# Side-chain substitutions at an antibody interface with RsfS

The target is the ribosomal silencing factor RsfS from Eubacteriales: MELNDRQIVELACKTLAEKKAVDIKIIEVVGMTDITDYFIVCSGRSMPQVKALCENLEEKMEENGVFARRKEGAETGRWIVIDYLNVVVHIFHHETREFYQLDKLWNNGNNVVDYGE

The starting binder is an antibody Fv of 222 residues: VH: EVQLVQSGPELKKPGASVKVSCKASGYLSRYTFINWVRQAPGQGLEWMGWILAGNNNPTYADDFKGRFVFSLDTSVSTAYLQISSLKAEDTAVYYCERIPYEPNWGQGTLVTVSS VL: DIQVTQSPSSLSASVGDRVTITCITSTDDDAIVNWYQQKPGKVPKLLISGPEINEPGVPSRFSGSGSGTDFTLTISSLQPEDVATYYCLQGGGQPATFGQGTKVEIK

Backbone model:
């Protein structure tokens, strides 16, 4: 069974929220860039938590037949990027996220949604 | 490990243009940012701005808006800094730095502007 | 607008001394500061990710601390290989800004 992009976003956000990721945001960038259709941005409170978020997300995605094309940054846990093609997940240490403020780059005023909790 | 290799030193006259390249060894992720930092001789570091690799979306520090243009060609994994209307004050070493994960720096490119 | 002030601008200390470098940011909001090391004739290197995370391979004698507008880099026991200029980089908004640098030398 093949999940569509919105189902992938929901699965990722649900998994991250269940594992206590902080400040999960969904950024829809369809029509703004050819990099991807969605960014998901979230934080962990420590480098070990960031790594654990990545591991748990990958496990859950793979159980549903979704495999990352590419993963970067997992060795340090400061900033991990997981590329699911039309959905790209950014998992930050919270201080690194505040330093770079990635979500300001893509915010057009109407395309950013906080994933509830 | 991705390495950043920058183009060689440049000697230019005032009013000319220069294009500095910063090539990543192997693959440059579309999600990678390239910072540009300059250092005039005997001076400190100045943050010039950054560009997102995947879509040529640059951000410039205020002092570098105008004559400084960042660009990127993902097909050759190379970021570029173009400086137009060169001034003597542009004499500096220009560095590129890769983020988000394992930060590393290019070796620097000396641009010398003299008459 | 954005100013980042490091103190001192230079210092000279003996091997084994505790060295403290401060970085004061000018913003009203909480800033995040990274620390960079540049040894003579070398390219800069990220030392501390803001404000307290040592990068891989950075010796434990280096530590970062601080919050709000005041940040500190400490070298608990200065070693000869620590001779360098140290820079803080203030983020947490755009544009980012380097401090002017602190040159550390051995007496």
């Amino acid at each position: 069974m093949e999940l569509n992009d919105r189902q992938i976003v929901e699965l990722a956000c649900k998994t991250l929220a269940e594992k206590k990721a902080v400040d999960i945001k969904i950024i829809e960038v369809v029509g703004m860039t050819d990099i991807t259709d969605y960014f998901i941005v979230c934080s962990g409170r420590s480098m070990p938590q960031v790594k654990a978020l990545c591991e748990n997300l990958e496990e859950k995605m793979e159980e549903n037949g979704v495999f990352a094309r590419r993963k970067e940054g997992a060795e340090t846990g400061r900033w991990i990027v997981i590329d699911y093609l039309n959905v790209v997940v950014h998992i930050f240490h919270h201080e690194t996220r505040e330093f770079y403020q990635l979500d300001k780059l893509w915010n057009n005023g109407n395309n950013v949604v906080d994933y509830g909790e | 490990e991705v390495q950043l290799v920058q183009s060689g030193p440049e000697l230019k006259k005032p009013g000319a243009s220069v294009k500095v390249s910063c090539k990543a060894s192997g693959y440059l992720s579309r999600y990678t940012f390239i910072n540009w930092v300059r250092q005039a001789p005997g001076q400190g570091l100045e943050w010039m701005g950054w560009i997102l690799a995947g879509n040529n979306n640059p951000t410039y520090a205020d002092d570098f808006k105008g004559r400084f243009v960042f660009s990127l060609d993902t097909s050759v994994s190379t970021a570029y800094l173009q400086i137009s209307s060169l001034k003597a004050e542009d004499t500096a070493v220009y560095y590129c730095e890769r983020i988000p994960y394992e930060p590393n720096w290019g070796q620097g490119t000396l641009v010398t502007v003299s008459s | 607008d954005i100013q980042v002030t490091q103190s001192p601008s230079s210092l000279s200390a003996s091997v084994g001394d505790r060295v403290t470098i401060t970085c004061i940011t000018s913003t009203d909001d909480d800033a995040i500061v990274n620390w960079y090391q540049q040894k003579p004739g070398k390219v800069p290197k990220l030392l501390i990710s803001g404000p307290e995370i040592n990068e891989p391979g950075v010796p434990s004698r280096f530590s970062g601390s601080g919050s709000g507008t005041d940040f500190t880099l400490t070298i608990s026991s200065l070693q000869p290989e620590d001779v360098a200029t140290y820079y803080c980089l203030q983020g947490g908004g755009q544009p980012a800004t380097f401090g002017q640098g602190t040159k550390v030398e051995i007496k």

The site spans strands bearing R70, E72, W79, V81, D83 and V88, a helical stretch from E95 to W106, and loop residues including T33, I35 and R78. Initially, the heavy chain covers the strands and reaches Y100, L102, L105 and W106, while the light chain gathers around F99 and extends to E95 and R78.

Target residues have no prefix. Binder residues carry H: or L: for the heavy or light chain and are numbered sequentially along each. All structures and binding effects described here are computed predictions, not measurements. Each step modifies the parent, meaning the best design so far, and is compared with it.

## The rim along the helical stretch

Step 1 introduces L:G50K in CDR-L2, where the glycine only grazes E95. Binding is predicted to stay about the same, and the parent is retained. The lysine lies against E95 and makes a backbone hydrogen bond with T96. Its neighbours rearrange, gaining hydrogen bonds to R78 while L:P51 moves from E95 to H93. These exchanges may offset one another, so a positive charge beside an acid need not bring a net gain.

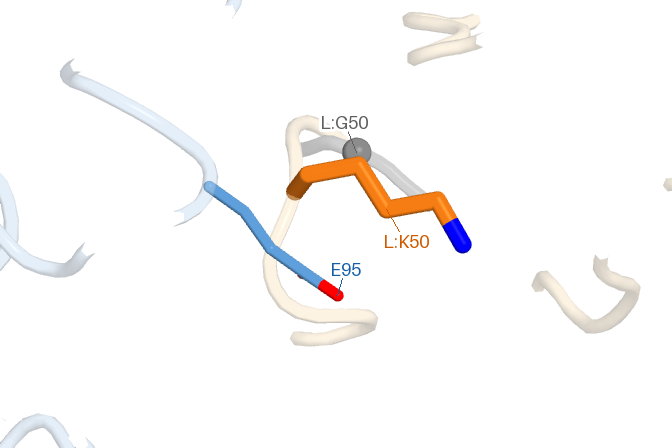
L:G50K is shown beside E95, with the old residue in gray, the new side chain in orange and the target in blue. Here and below, any dashes link polar atoms that lie close in one sampled model; some don't hold up in repeat predictions, and the text doesn't count them.

In step 2, H:N57K replaces a CDR-H2 asparagine that lightly brushes L105. Predicted binding is essentially unchanged, so the asparagine stays. The lysine finds no lasting partner on the target, which suggests that it faces mostly solvent.

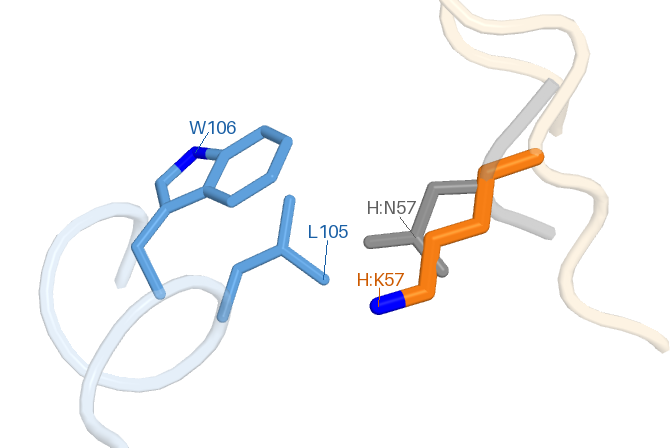
H:N57K is shown with L105 and W106.

Step 3 makes H:P103Y in CDR-H3, at a proline in marginal contact with R78. The substitution is predicted to have little effect on binding and is not kept. Tyrosine only skims R78 and Y100, apparently sitting too far out to bury its ring.

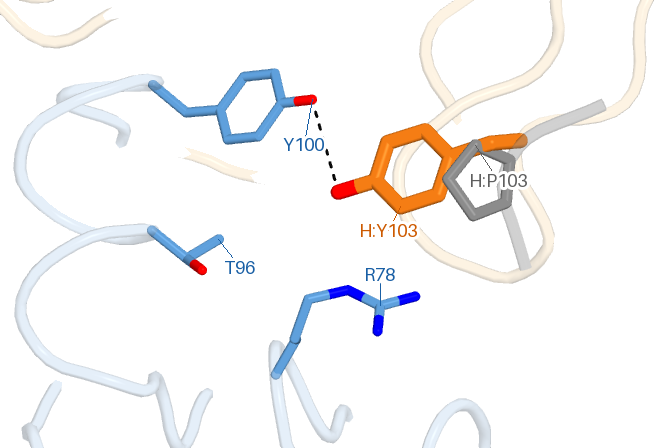
H:P103Y appears with R78, T96 and Y100.

## CDR-H1 and the strand surface

H:Y31 rests against I35, V81, D83 and V88 and hydrogen bonds to D83. Step 4 removes its hydroxyl through H:Y31F. Binding is predicted to hold steady, and the parent keeps tyrosine. Phenylalanine gives up D83 but retains the three aliphatic partners and adds F39. The ring's fit in this nonpolar patch therefore seems more important than the hydrogen bond.

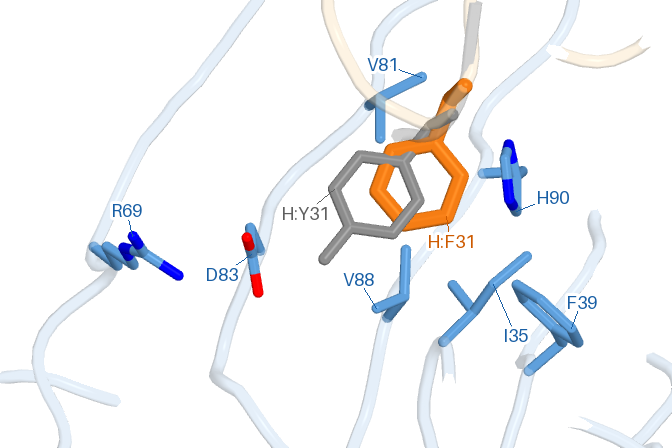
H:Y31F is shown among target residues including I35, F39, V81, D83 and V88.

Step 5, H:S29D, alters a serine that hydrogen bonds to E72. No appreciable change in binding is predicted, and serine remains. The aspartate loses that bond and places a negative charge near the glutamate. The contacts do not explain why this is tolerated, although solvent could screen the repulsion.

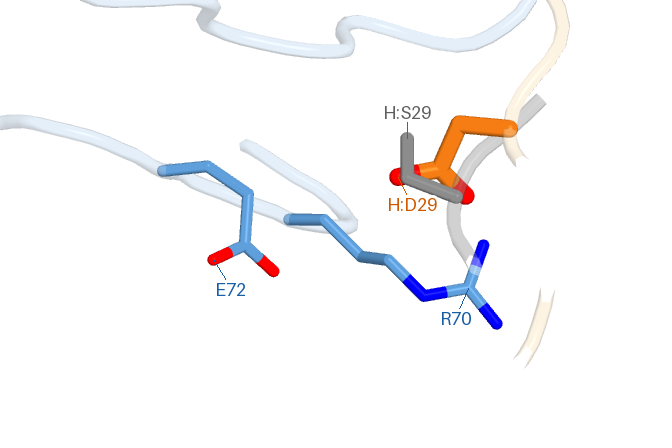
H:S29D is drawn alongside R70 and E72.

Step 6 combines H:Y31W/H:L52R/L:E55L. In the parent, H:Y31 occupies the patch around V81, H:L52 leans on W106, and L:E55 forms a salt bridge with R78. The combination is predicted to impair binding severely and is discarded. The variant cannot be placed reliably on the target, so its contacts are unknown. Tryptophan might crowd the patch, arginine brings charge to a nonpolar contact, and leucine cannot form a salt bridge, but their contributions cannot be separated.

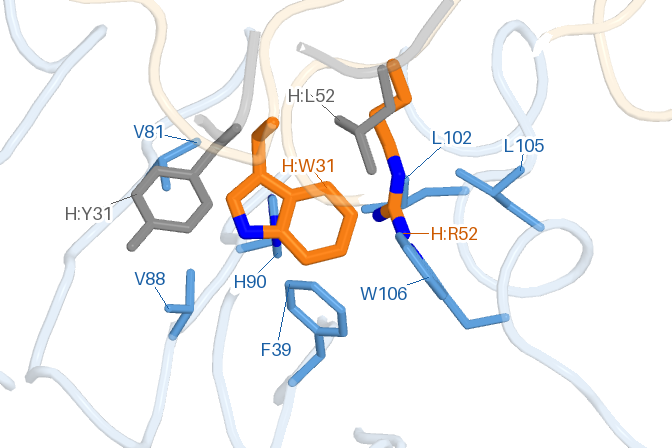
H:Y31W/H:L52R is overlaid on the parent's pose, with target residues including F39, V81, V88, L105 and W106.

In step 7, H:R30L replaces an arginine that makes only glancing contact with D34 and I35. This is predicted to improve binding, and the variant becomes the parent. Leucine has no persistent target contact at this stage, and H:Y31 loses its hydrogen bond to D83, so the contacts leave the gain unexplained. Removing a long, charged side chain from the edge of a nonpolar patch may help the loop settle.

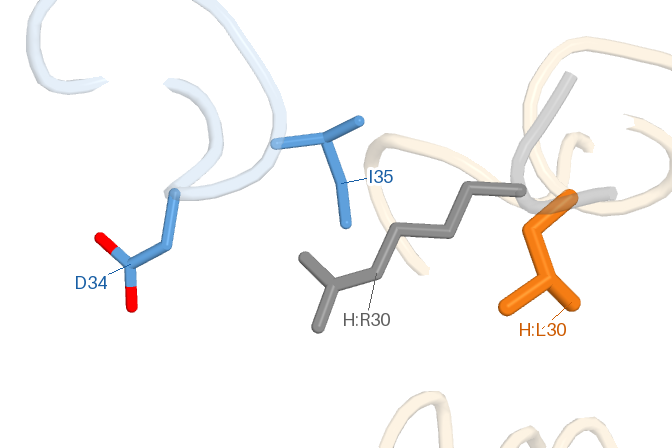
H:R30L is shown next to D34 and I35.

Step 8 introduces H:Y31D, where the tyrosine now touches I35, F39, V81, V88 and H90. Aspartate is predicted to impair binding, and the parent stands. Only the contact with H90 survives. Since phenylalanine is tolerated here, the likely cause is the exchange of a well-fitting ring for a short, charged group that is costly to bury.

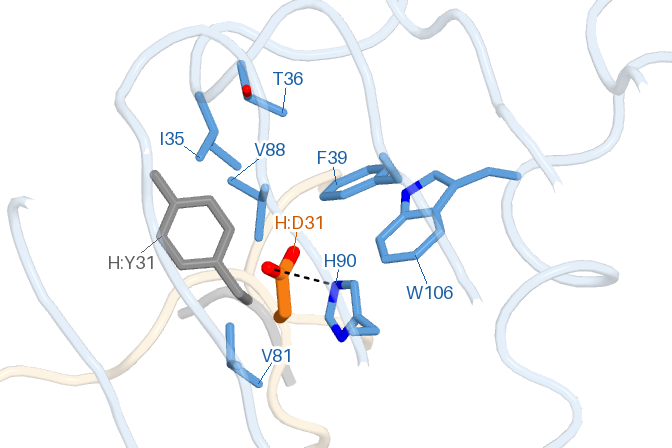
H:Y31D appears with target residues including I35, F39, V81, V88 and H90.

## The loops around R78 and W79

Step 9 makes H:Y101P in CDR-H3, where tyrosine lies against E72, G73 and W79. Binding is predicted to improve, and proline is carried forward. It contacts E72, W79 and V81, and its backbone hydrogen bonds to R78. W79 exchanges its contact with H:F33 for contacts with H:T32 and H:I99, while H:P100 meets R78. Two consecutive prolines restrict the backbone and may hold the loop in a shape that fits around the tryptophan.

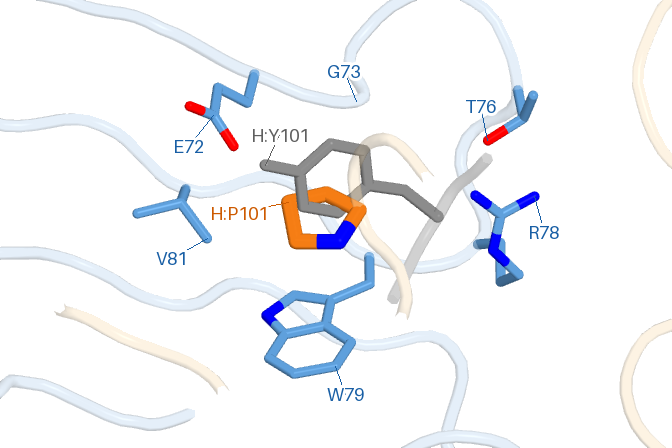
H:Y101P is shown with E72, G73, T76, R78, W79 and V81.

H:I99 now touches W79 and Y100, and step 10 shortens it by one carbon with H:I99V. The substitution is predicted to improve binding and joins the parent. Valine keeps only the contact with Y100. Elsewhere, H:S29 regains its hydrogen bond to E72, L:E55 settles against R78, and L:I32 leaves E98. The smaller side chain may let the surrounding loops seat more closely while keeping this position nonpolar.

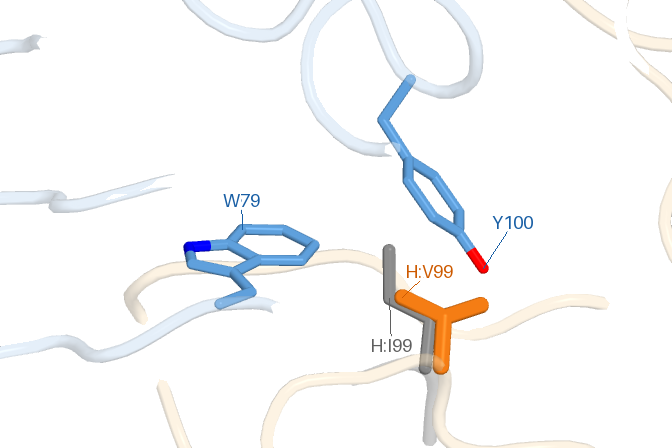
H:I99V is drawn with W79 and Y100.

Step 11, L:E55Q, neutralizes the glutamate that lies against R78 and forms a salt bridge with it. This is predicted to impair binding, so glutamate is retained. Glutamine still hydrogen bonds to R78, but H:P100 and H:P101 lose their interactions with that arginine, amid other shifts. Because the two side chains are so similar in size, the comparison points to the negative charge as the useful feature.

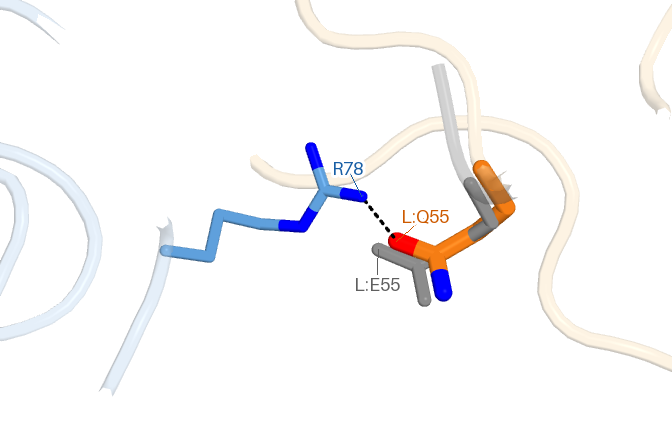
L:E55Q is shown beside R78.

In step 12, L:P51T replaces a CDR-L2 proline resting on E95. Threonine is predicted to impair binding and is not adopted. It makes no stable target contact, L:S49 loses its hydrogen bond to R78, and the acidic L:E52 comes up against E95. Proline probably supports a loop shape that positions these neighbours more favorably.

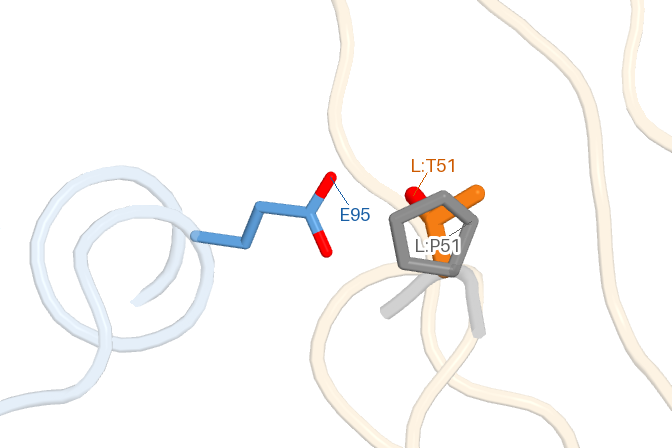
L:P51T appears with E95.

Step 13 removes a side chain that touches W79, through H:T32G. Binding is predicted to be much as before, and threonine stays. Glycine scarcely reaches W79, but H:F33 and H:V99 move into contact with it, plausibly compensating. The backbone hydrogen bond from H:P101 to R78 also disappears, which suggests that it is dispensable.

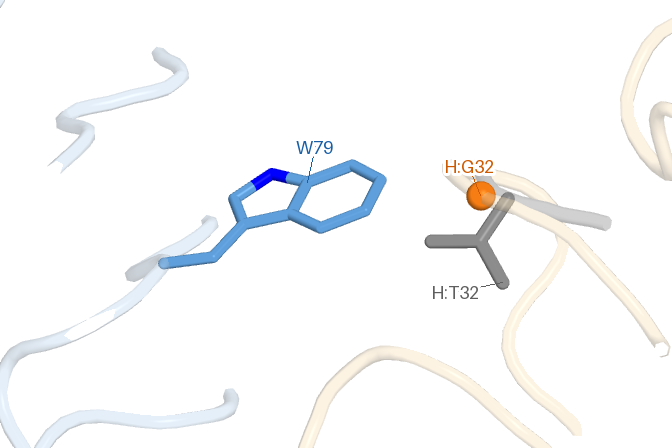
H:T32G is shown with W79.

## The surfaces around F99 and W106

Step 14 combines L:I53L/L:Q94L/L:A96Y. Beforehand, L:I53 contacts M47 and H93, while in CDR-L3 L:Q94 just reaches L105 and L:A96 has no regular target partner. Together the substitutions are predicted to improve binding, and all three enter the parent. L:L53 lies against R78 and H93, and L:L94 makes no sustained contact. L:Y96 both presses against F99 and hydrogen bonds to its backbone, while H:W50 shifts from Y100 to L105 and H:V99 regains W79. Filling space beside F99 with a ring that also satisfies a backbone polar group is a plausible benefit, but no variant isolates the tyrosine's effect.

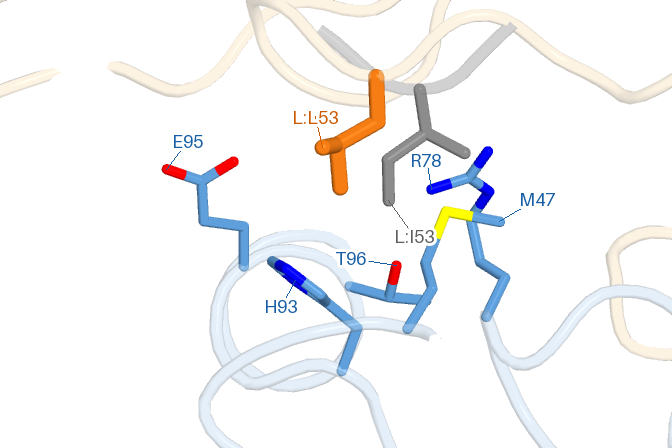
L:I53L is shown with M47, R78, H93, E95 and T96.

Step 15 introduces H:G54A/H:N57R/L:I32P. The glycine makes a backbone hydrogen bond to T33, the asparagine has no consistent contact, and the CDR-L1 isoleucine touches E98 and F99. The set is predicted to impair binding and is dropped. Alanine keeps the hydrogen bond and adds I35 and W106, arginine remains unengaged, and proline retains both of isoleucine's partners. Among other shifts, H:L52 loses W106, H:T32 loses W79 and H:P100 loses Y100. The added methyl may displace H:L52, or proline may distort CDR-L1, but the cause is unresolved.

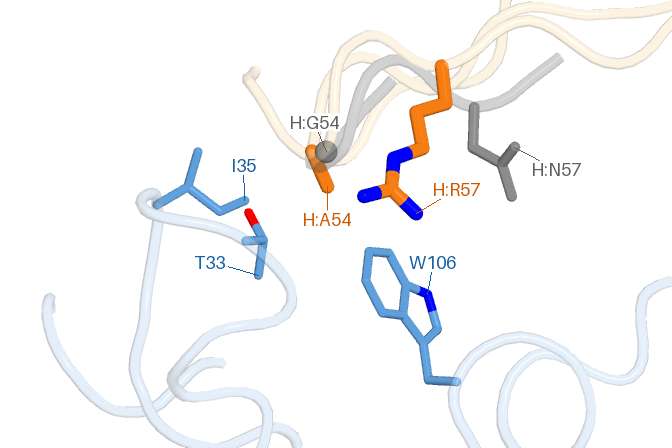
H:G54A/H:N57R is drawn with T33, I35 and W106.

Step 16 makes H:G54A/H:P100S/L:G91N. In the parent, H:G54 bonds to T33, H:P100 sits against W79 and Y100, and L:G91 grazes F99. This combination is predicted to impair binding greatly, leaving the parent in place. Alanine again adds I35 and W106. Serine trades the aromatic contacts for a backbone hydrogen bond to R78, and H:V99 also loses W79. Asparagine touches F99 and hydrogen bonds to the backbone of E98 and F99. The new polar bonds may fail to repay the lost nonpolar packing, or either glycine site may be crowded. Although H:G54A occurs in both this step and the previous one, it is never tested alone.

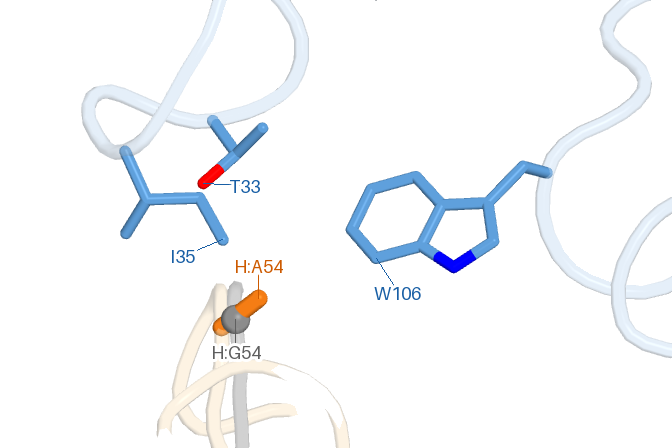
H:G54A is shown with T33, I35 and W106.

## The interface as a whole

The best design is the one produced in step 14, carrying H:R30L/H:I99V/H:Y101P/L:I53L/L:Q94L/L:A96Y. These substitutions are predicted to improve binding greatly over the starting Fv, and the interface is modelled with confidence.

Its sequence is: VH: EVQLVQSGPELKKPGASVKVSCKASGYLSLYTFINWVRQAPGQGLEWMGWILAGNNNPTYADDFKGRFVFSLDTSVSTAYLQISSLKAEDTAVYYCERVPPEPNWGQGTLVTVSS VL: DIQVTQSPSSLSASVGDRVTITCITSTDDDAIVNWYQQKPGKVPKLLISGPELNEPGVPSRFSGSGSGTDFTLTISSLQPEDVATYYCLQGGGLPYTFGQGTKVEIK

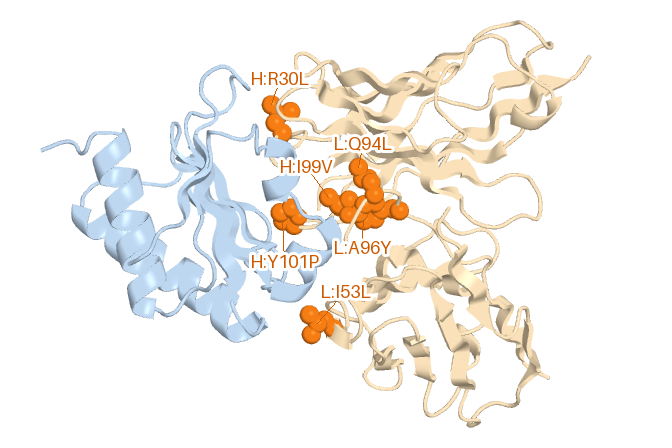
The whole final complex is shown with the target in pale blue, the binder in pale orange and side chains that differ from the start as orange spheres.

On the strand surface, the predictions favor a tyrosine or phenylalanine ring at H:31, against V81 and V88. The hydrogen bond to D83, present again in the final design, appears optional. Next door, leucine is preferred to arginine at H:30 and ultimately touches I35. Around W79 and Y100, compact nonpolar residues are favored: H:V99 and H:P101 each have support from a single substitution, and the retained H:P100 contacts both rings.

In the light chain, the predictions favor a negative charge at L:55 to pair with R78, and proline at L:51. F99 is enclosed by L:I32, L:N34, L:L89 and L:Y96, with its backbone bonded to L:G92 and L:Y96, although the tyrosine is supported only as part of a combination. The heavy chain's H:F33, H:W50 and H:L52 provide nonpolar cover from Y100 to W106.

The changes to avoid, on these predictions, are aspartate at H:31, loss of the charge at L:55 and threonine at L:51. Combinations that disturb H:L52 or H:P100, or enlarge H:G54 or L:G91, also warrant caution. Single charged or bulky additions at the rim offer little, and the models appear to reward a close fit around W79 and F99, with R78 paired, more than extra hydrogen bonds.